The surface that the binder covered lay on a carrier domain-containing protein from Eubacteriales. It consisted of a largely hydrophobic helical face and a neighbouring leucine-rich stretch, bordered by acidic side chains. The binder, an 80-residue minibinder, met this surface with its first and fourth helices. None of the binders was made or assayed, and all structures and effects on binding were computed.

Target sequence: MKEITKEEILEIVNSVQGVEVTINQCDDNLLELGLDSIKFIQIIVSLEETFECEIPDEKLLLTEMNSISKMLEVIQLAVSESNKSTFESSDI

Starting binder sequence: SREFAWRFLERLLRRLLRLNANDERVRQILQEVVDEAKAGDGDPEDIARSLYERLKDTERKELRELVLELYDFISEAADQ

Backbone model:
Amino acid sequence: MKEITKEEILEIVNSVQGVEVTINQCDDNLLELGLDSIKFIQIIVSLEETFECEIPDEKLLLTEMNSISKMLEVIQLAVSESNKSTFESSDI
Amino acid sequence: SREFAWRFLERLLRRLLRLNANDERVRQILQEVVDEAKAGDGDPEDIARSLYERLKDTERKELRELVLELYDFISEAADQ
């Protein structure tokens, strides 16, 4: 299983204008730190491109991904599922 | 970039369909926009504009504000 770090997630989250989160705020609710729906989707797309995964639609809710720690958990699972399910063509 | 703008639109539309599953009129509009995006060779800005024009007069204030912000964002994202 690939080890994805909070710092990698944090770097992607902080690449979005108007969002500044420190490593000490990894459990903090991002909505209270300036995240909105547009910025959330920017982060999601960037995470999927960086880690070459697809986040399940059920997890595309702010209740499921409203902190760095939750984003990390979801991404680790999505990457793990992508690595296990390689029997279908995944040409990009 | 253009590719980023398309991926952004796809993820946003999926999220909106899920969040608005109980609002049949909004869901229908969103599905029609998804179908336009998959069928056409248009620009991401065209899809964002279509969504704005269809939802700018909705009674749901959050959707009106979202589609306006989306259009501005997509225009900037496509330039990068």

In the starting model, Phe4, Phe8 and Leu12 of the binder's first helix lay along the target helix bearing Ile38, Ile41 and Val45, and nearby binder arginines paired with the acidic border. Leu66 and Phe73, on the fourth helix, also rested against target Ile38. Each mutant was derived from the best design at that point, termed the parent, and every substitution was in the binder.

## Phe4Leu, Phe8Leu, Arg15Leu and Leu70Met

Together, Phe4Leu, Phe8Leu, Arg15Leu and Leu70Met decreased predicted affinity. In the parent, both phenylalanines lay on the target helix, Arg15 hydrogen-bonded to the backbone of target Leu60, and Leu70 only grazed target Ile38. The mutant could not be placed reliably on the target, and no single substitution could be blamed.

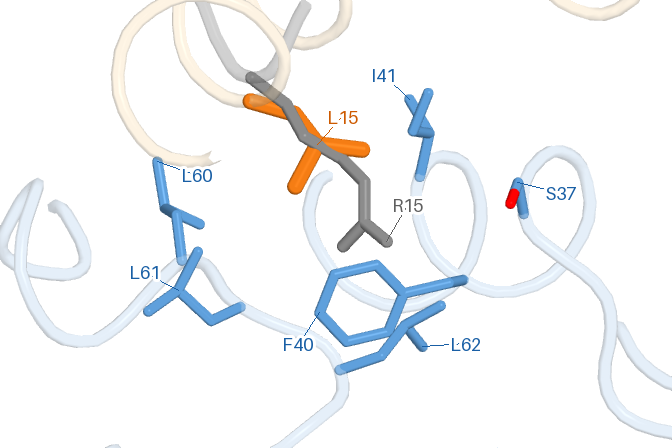
Arg15Leu near target Phe40, Ile41 and Leu60, with the old side chain in gray, the new in orange and target residues in blue. These views use one predicted model apiece and draw its polar contacts as dashes; the text goes by what most predictions agree on, which may be fewer bonds.

## Leu66Val

Predicted affinity decreased sharply with Leu66Val. The leucine had rested on target Ile38, whereas the mutant had no well-defined binding mode. Valine is shorter and less favourable in a helix, so it may have failed to reach the target or unsettled the fourth helix.

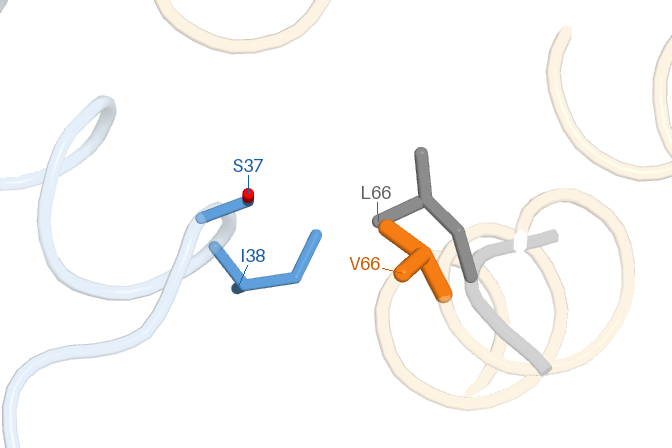
Leu66Val, overlaid on the parent's pose, beside target Ser37 and Ile38.

## Leu19Glu

Leu19Glu caused a large decrease in predicted affinity. Leu19 had lain against target Leu61, and no dependable complex emerged for the mutant. In this parent, exchanging a hydrophobic contact for a charged group apparently brought no compensating interaction.

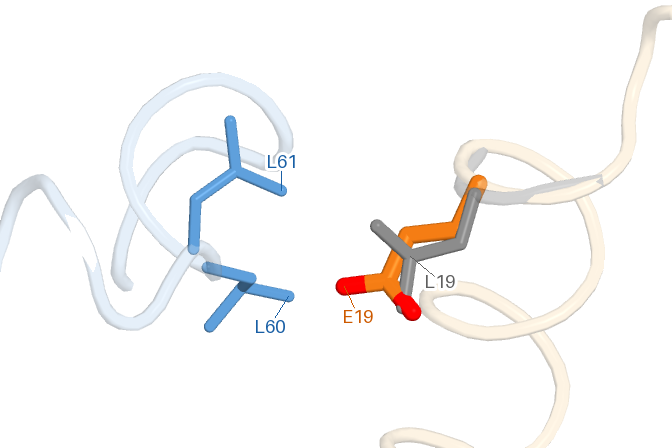
Leu19Glu, overlaid on the parent's pose, beside target Leu60 and Leu61.

## Phe73Tyr

Phe73Tyr increased predicted affinity, and this mutant became the parent. The ring kept its contacts with target Ile38 and Gln42 and gained a hydrogen bond to Gln42. Tyrosine probably suited this partly polar site because it adds a hydroxyl without sacrificing aromatic surface.

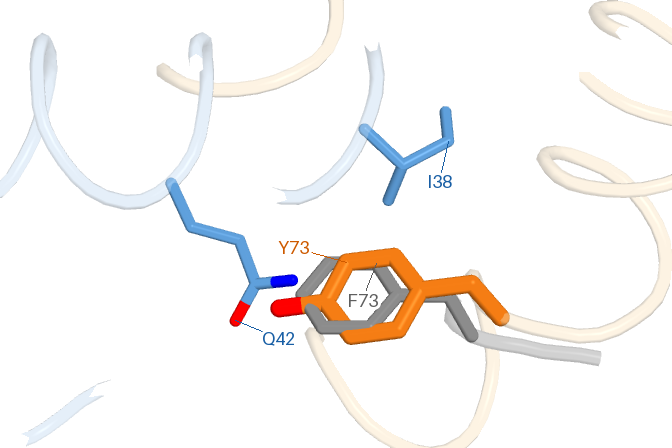
Phe73Tyr with target Ile38 and Gln42.

## Arg14Pro

With Arg14Pro, predicted affinity decreased steeply. Arg14 had formed salt bridges with target Glu54 and Asp57, and the mutant's position on the target was uncertain. Proline has neither a charge nor a backbone amide hydrogen, so it probably disrupted the first helix as well as removing these pairings.

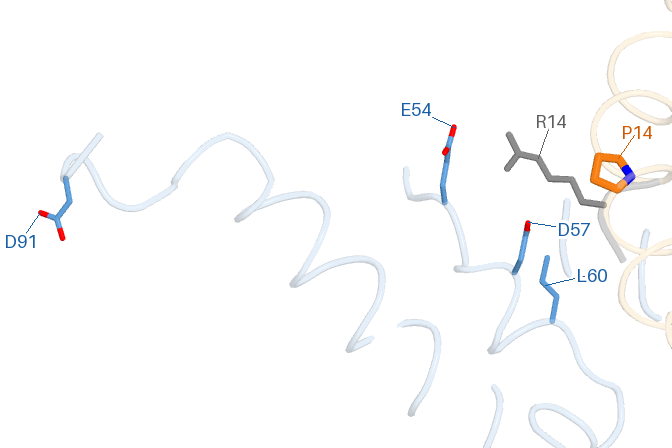
Arg14Pro near target Glu54, Asp57 and Leu60.

## Arg7Ile, Leu19Phe, Leu66Gln and Gln80Ser

A large decrease in predicted affinity followed Arg7Ile, Leu19Phe, Leu66Gln and Gln80Ser. Arg7 had paired with target Glu49, the two leucines had covered target Leu61 and Ile38, and Gln80 had been marginal. Losing the salt bridge or placing a polar amide beside target Ile38 may have contributed, but no reliable complex was available to distinguish the causes.

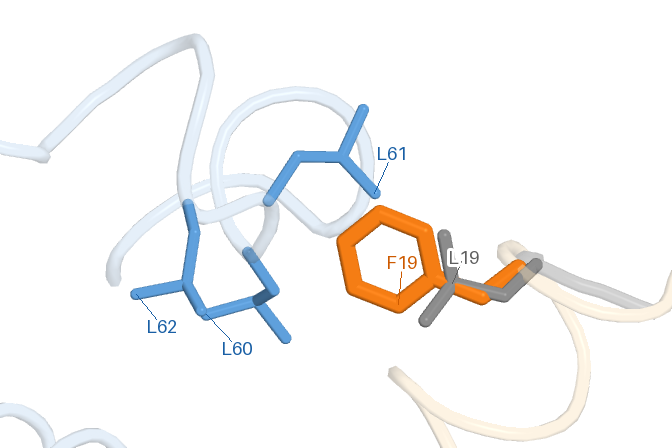
Leu19Phe, overlaid on the parent's pose, beside target Leu60, Leu61 and Leu62.

## Arg15Ile

Arg15Ile greatly decreased predicted affinity. Isoleucine still touched target Ile41 and Leu60, but lost the arginine's contact with target Phe40 and its hydrogen bond to the Leu60 backbone. Hydrophobicity alone seemed insufficient here, perhaps because a short, β-branched side chain could not span the site.

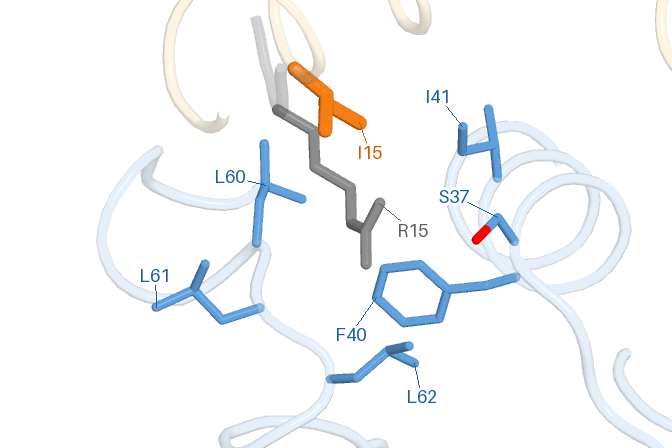
Arg15Ile among target Phe40, Ile41 and Leu60.

## Phe4Tyr, Arg11Lys, Arg15Phe and Leu19Glu

Combining Phe4Tyr, Arg11Lys, Arg15Phe and Leu19Glu increased predicted affinity, and all four were carried forward. Tyr4 stayed on target Val45, while Lys11 kept the salt bridge to target Glu48 but not that to Glu54. Phe15 gave up a hydrogen bond and spread across target Ser37, Phe40, Ile41, Leu60, Leu61 and Leu62. Glu19 lay against the last two and hydrogen-bonded to the Leu62 backbone.

An aromatic ring plausibly suited this hydrophobic cluster, although the gain could not be assigned to one substitution. Leu19Glu had been very costly alone, so its effect either depended on its neighbours or was outweighed.

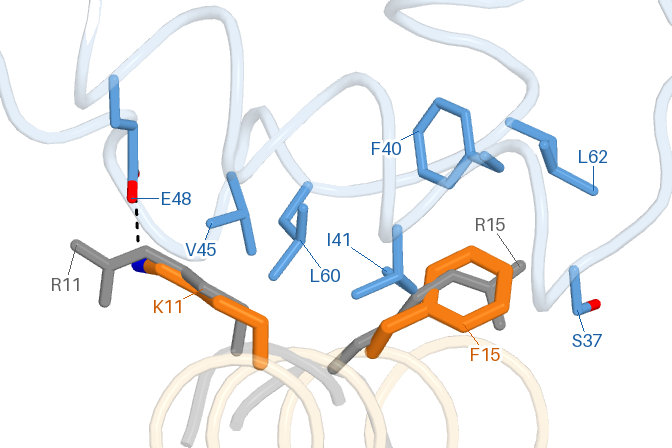
Arg11Lys and Arg15Phe with target Phe40, Ile41, Glu48 and Leu60.

## Phe8Ile

Predicted affinity decreased with Phe8Ile. The isoleucine retained target Ile41 and Gln42 but touched Val45 in place of Ile38, and binder Glu19 lost its packing against target Leu62. The ring's reach towards target Ile38 appeared more valuable than the new contact.

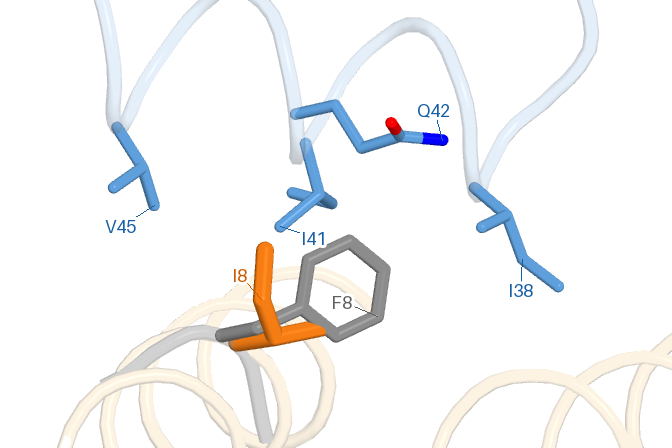
Phe8Ile with target Ile38, Ile41, Gln42 and Val45.

## Arg18Ala

Arg18Ala increased predicted affinity and was retained in the parent. Arginine had touched target Asp57, Glu58 and Leu61 and hydrogen-bonded to the Asp57 backbone, whereas alanine touched only Leu61. The contacts did not explain the gain. Alanine's strong helical preference, or the removal of a flexible side chain that is costly to immobilize, may have helped.

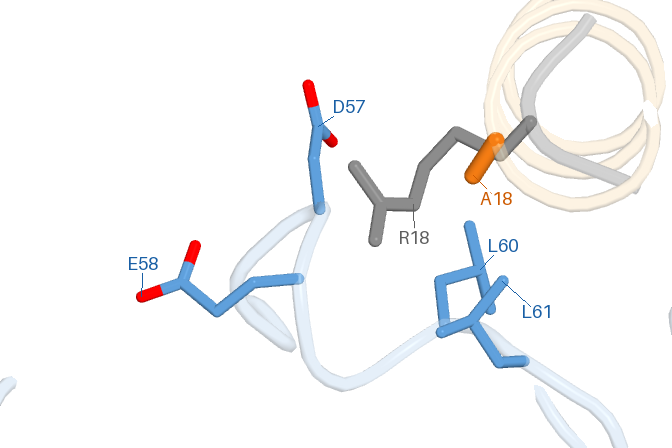
Arg18Ala beside target Asp57, Glu58 and Leu61.

## Ala18Phe

At the same position, Ala18Phe decreased predicted affinity. The ring kept target Leu61 and restored contact with Asp57 and Glu58, possibly shielding these acidic residues from water without offering a polar partner. Like arginine, it touched more of the target than alanine did and fared worse.

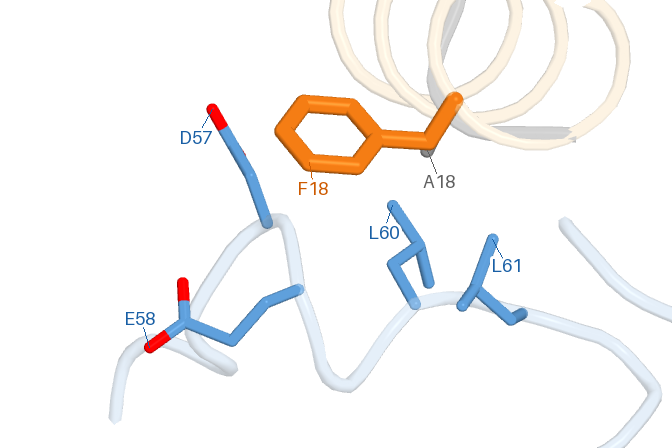
Ala18Phe beside target Asp57, Glu58 and Leu61.

## Phe15Leu

Phe15Leu brought a decrease in predicted affinity. Leucine kept target Phe40, Ile41 and Leu62 and added Ser37 and Leu61, but lost Leu60. Binder Ala18 and Glu19 also ceased to rest on target Leu61. This single substitution suggested that the broad ring fitted the cluster better than an aliphatic side chain.

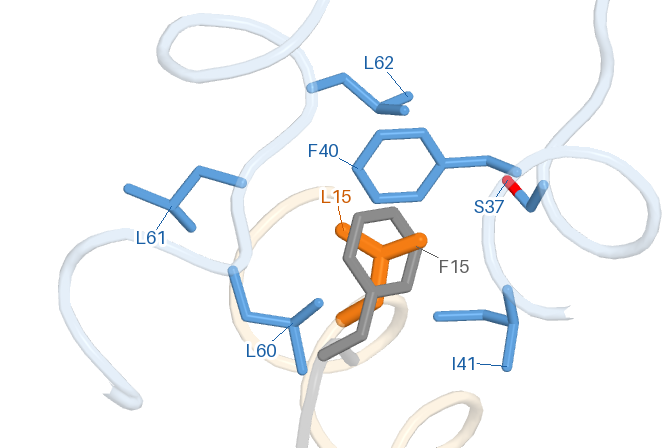
Phe15Leu among target Phe40, Ile41, Leu60, Leu61 and Leu62.

## Phe8Arg

Predicted affinity decreased greatly with Phe8Arg. Where the ring had sat against target Ile38, Ile41 and Gln42, arginine merely brushed Ile41, Gln42 and Val45. Its charged end was probably ill suited to this mostly nonpolar face, and added contacts from binder Lys11 and Phe15 did not compensate.

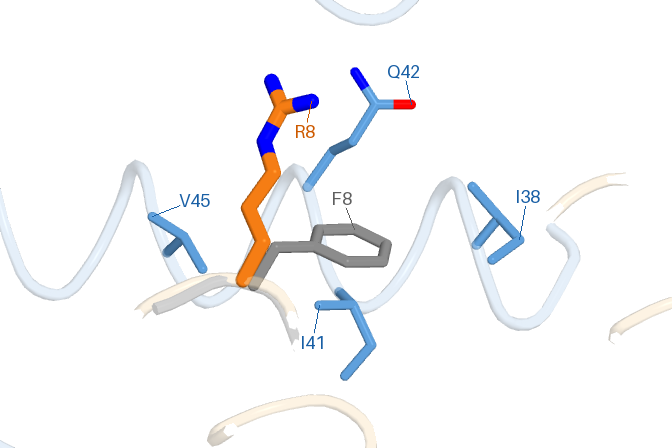
Phe8Arg facing target Ile38, Ile41, Gln42 and Val45.

## Tyr4Phe, Phe8Tyr, Lys11Gln and Tyr73Asn

The mutant carrying Tyr4Phe, Phe8Tyr, Lys11Gln and Tyr73Asn showed a large decrease in predicted affinity. Phe4 made no persistent contact, Tyr8 lost target Ile38 and Ile41, and Gln11 replaced the salt bridge to target Glu48 with a hydrogen bond. Asn73 still bonded to target Gln42 but no longer covered Ile38. Reduced hydrophobic burial was a likely cause, though the substitutions were not separated.

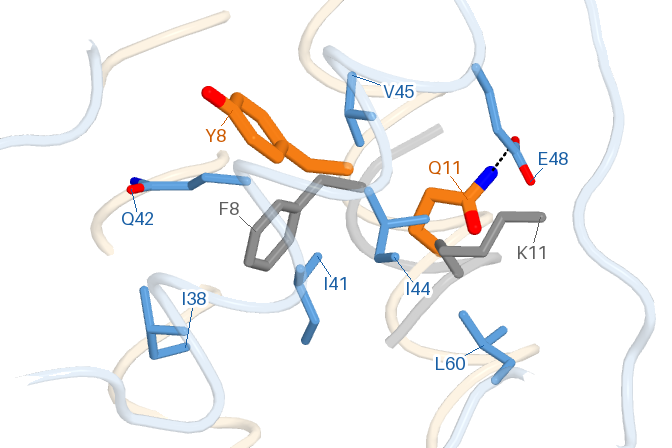
Lys11Gln and Phe8Tyr with target Ile38, Ile41, Val45 and Glu48.

## Phe8Ser

Phe8Ser decreased predicted affinity severely. Serine lost target Ile38 and Gln42 and scarcely reached Ile41 and Val45. The small polar side chain presumably left unfilled the space that the ring had occupied.

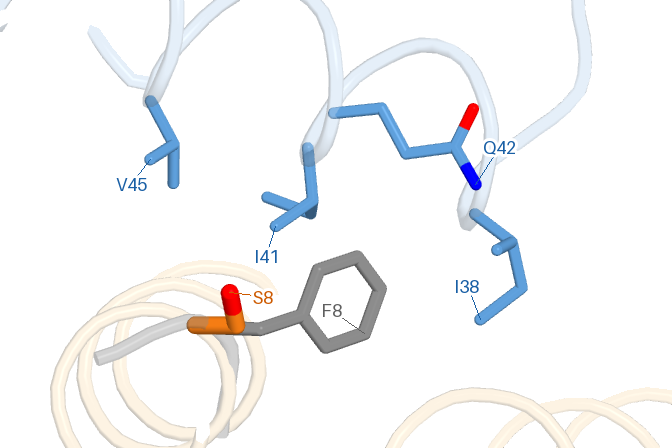
Phe8Ser opposite target Ile38, Ile41, Gln42 and Val45.

## Phe8Trp

Phe8Trp produced a steep decrease in predicted affinity. The indole lay on target Ile41 and Val45, having lost Ile38 and Gln42, and binder Leu12 no longer met target Ile41. Tryptophan was probably too bulky to sit as phenylalanine had, suggesting that shape mattered as well as aromaticity.

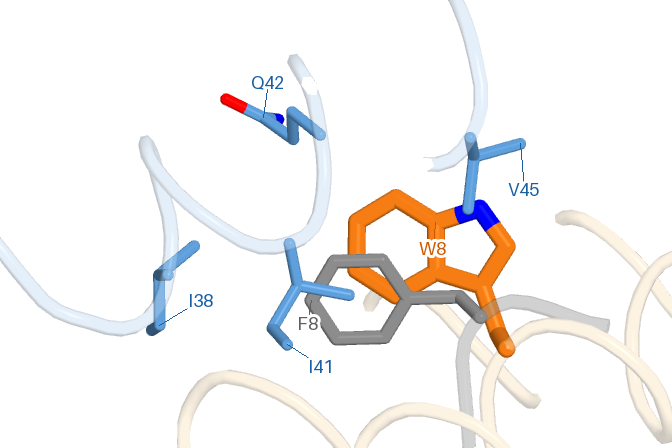
Phe8Trp with target Ile38, Ile41, Gln42 and Val45.

## Tyr4Ile, Phe8Ser, Leu66Phe and Glu69Asp

Predicted affinity decreased sharply when Tyr4Ile, Phe8Ser, Leu66Phe and Glu69Asp were combined. Ile4 and Ser8 made only glancing contacts in place of the rings' packing. Phe66 touched target Ser37 as well as Ile38, and Asp69 met target Ile38, whereas Glu69 had been near the like-charged target Asp36. Phe8Ser, already very damaging alone, may have been enough to explain the result.

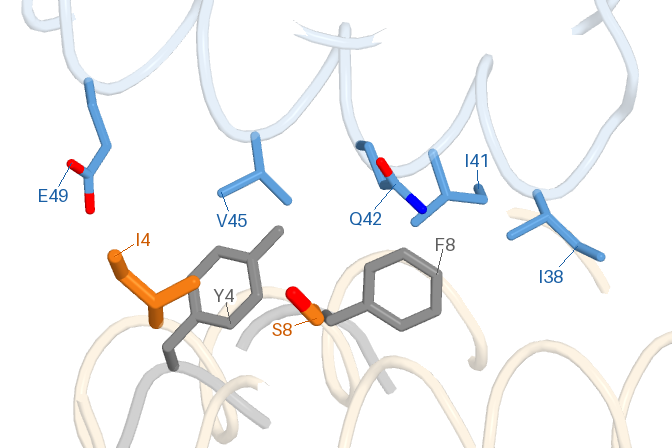
Phe8Ser and Tyr4Ile with target Ile38, Ile41, Val45 and Glu49.

## Tyr73Gly

Tyr73Gly led to a large decrease in predicted affinity. Glycine made no lasting contact, forfeiting both the packing against target Ile38 and Gln42 and the hydrogen bond to Gln42. Its flexibility may also have weakened the fourth helix.

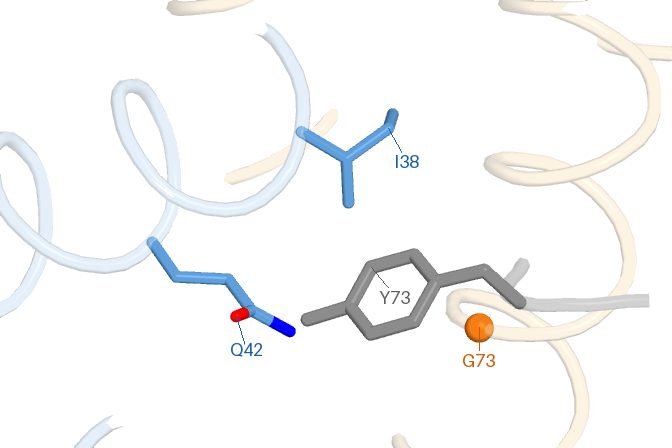
Tyr73Gly beside target Ile38 and Gln42.

## The resulting design and the target's preferences

The best design was the Arg18Ala mutant, which also carried Phe4Tyr, Arg11Lys, Arg15Phe, Leu19Glu and Phe73Tyr. Its predicted affinity was far higher than that of the starting binder, and its interface was modelled with confidence.

Final binder sequence: SREYAWRFLEKLLRFLLAENANDERVRQILQEVVDEAKAGDGDPEDIARSLYERLKDTERKELRELVLELYDYISEAADQ

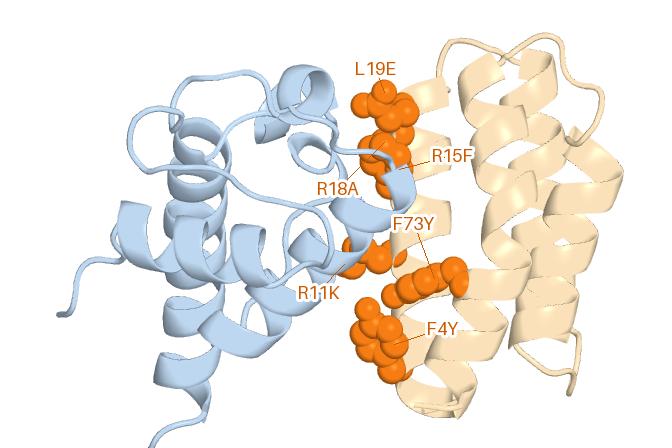
The final complex, with the target in pale blue, the binder in pale orange and side chains that differ from the start as orange spheres.

The predictions favoured an interface carried by three aromatic binder residues. Position 8 needed phenylalanine against target Ile38, Ile41 and Gln42, where smaller, larger and charged replacements all fared worse. Position 15 preferred phenylalanine across target Phe40, Ile41, Leu60 and Leu62. Position 73 preferred tyrosine, which both covered target Ile38 and hydrogen-bonded to Gln42.

Around these rings, the predictions favoured leucine at binder position 66 and a small residue at 18. Binder Arg7, Lys11 and Arg14 paired with the target's acidic border, although the value of their charges was never isolated, nor were the contributions of Tyr4 and Glu19 in the final setting. The changes to avoid were proline within the first helix, β-branched replacements at 8, 15 and 66, bulk at 18, loss of the ring at 73, and glutamate at 19 introduced on its own.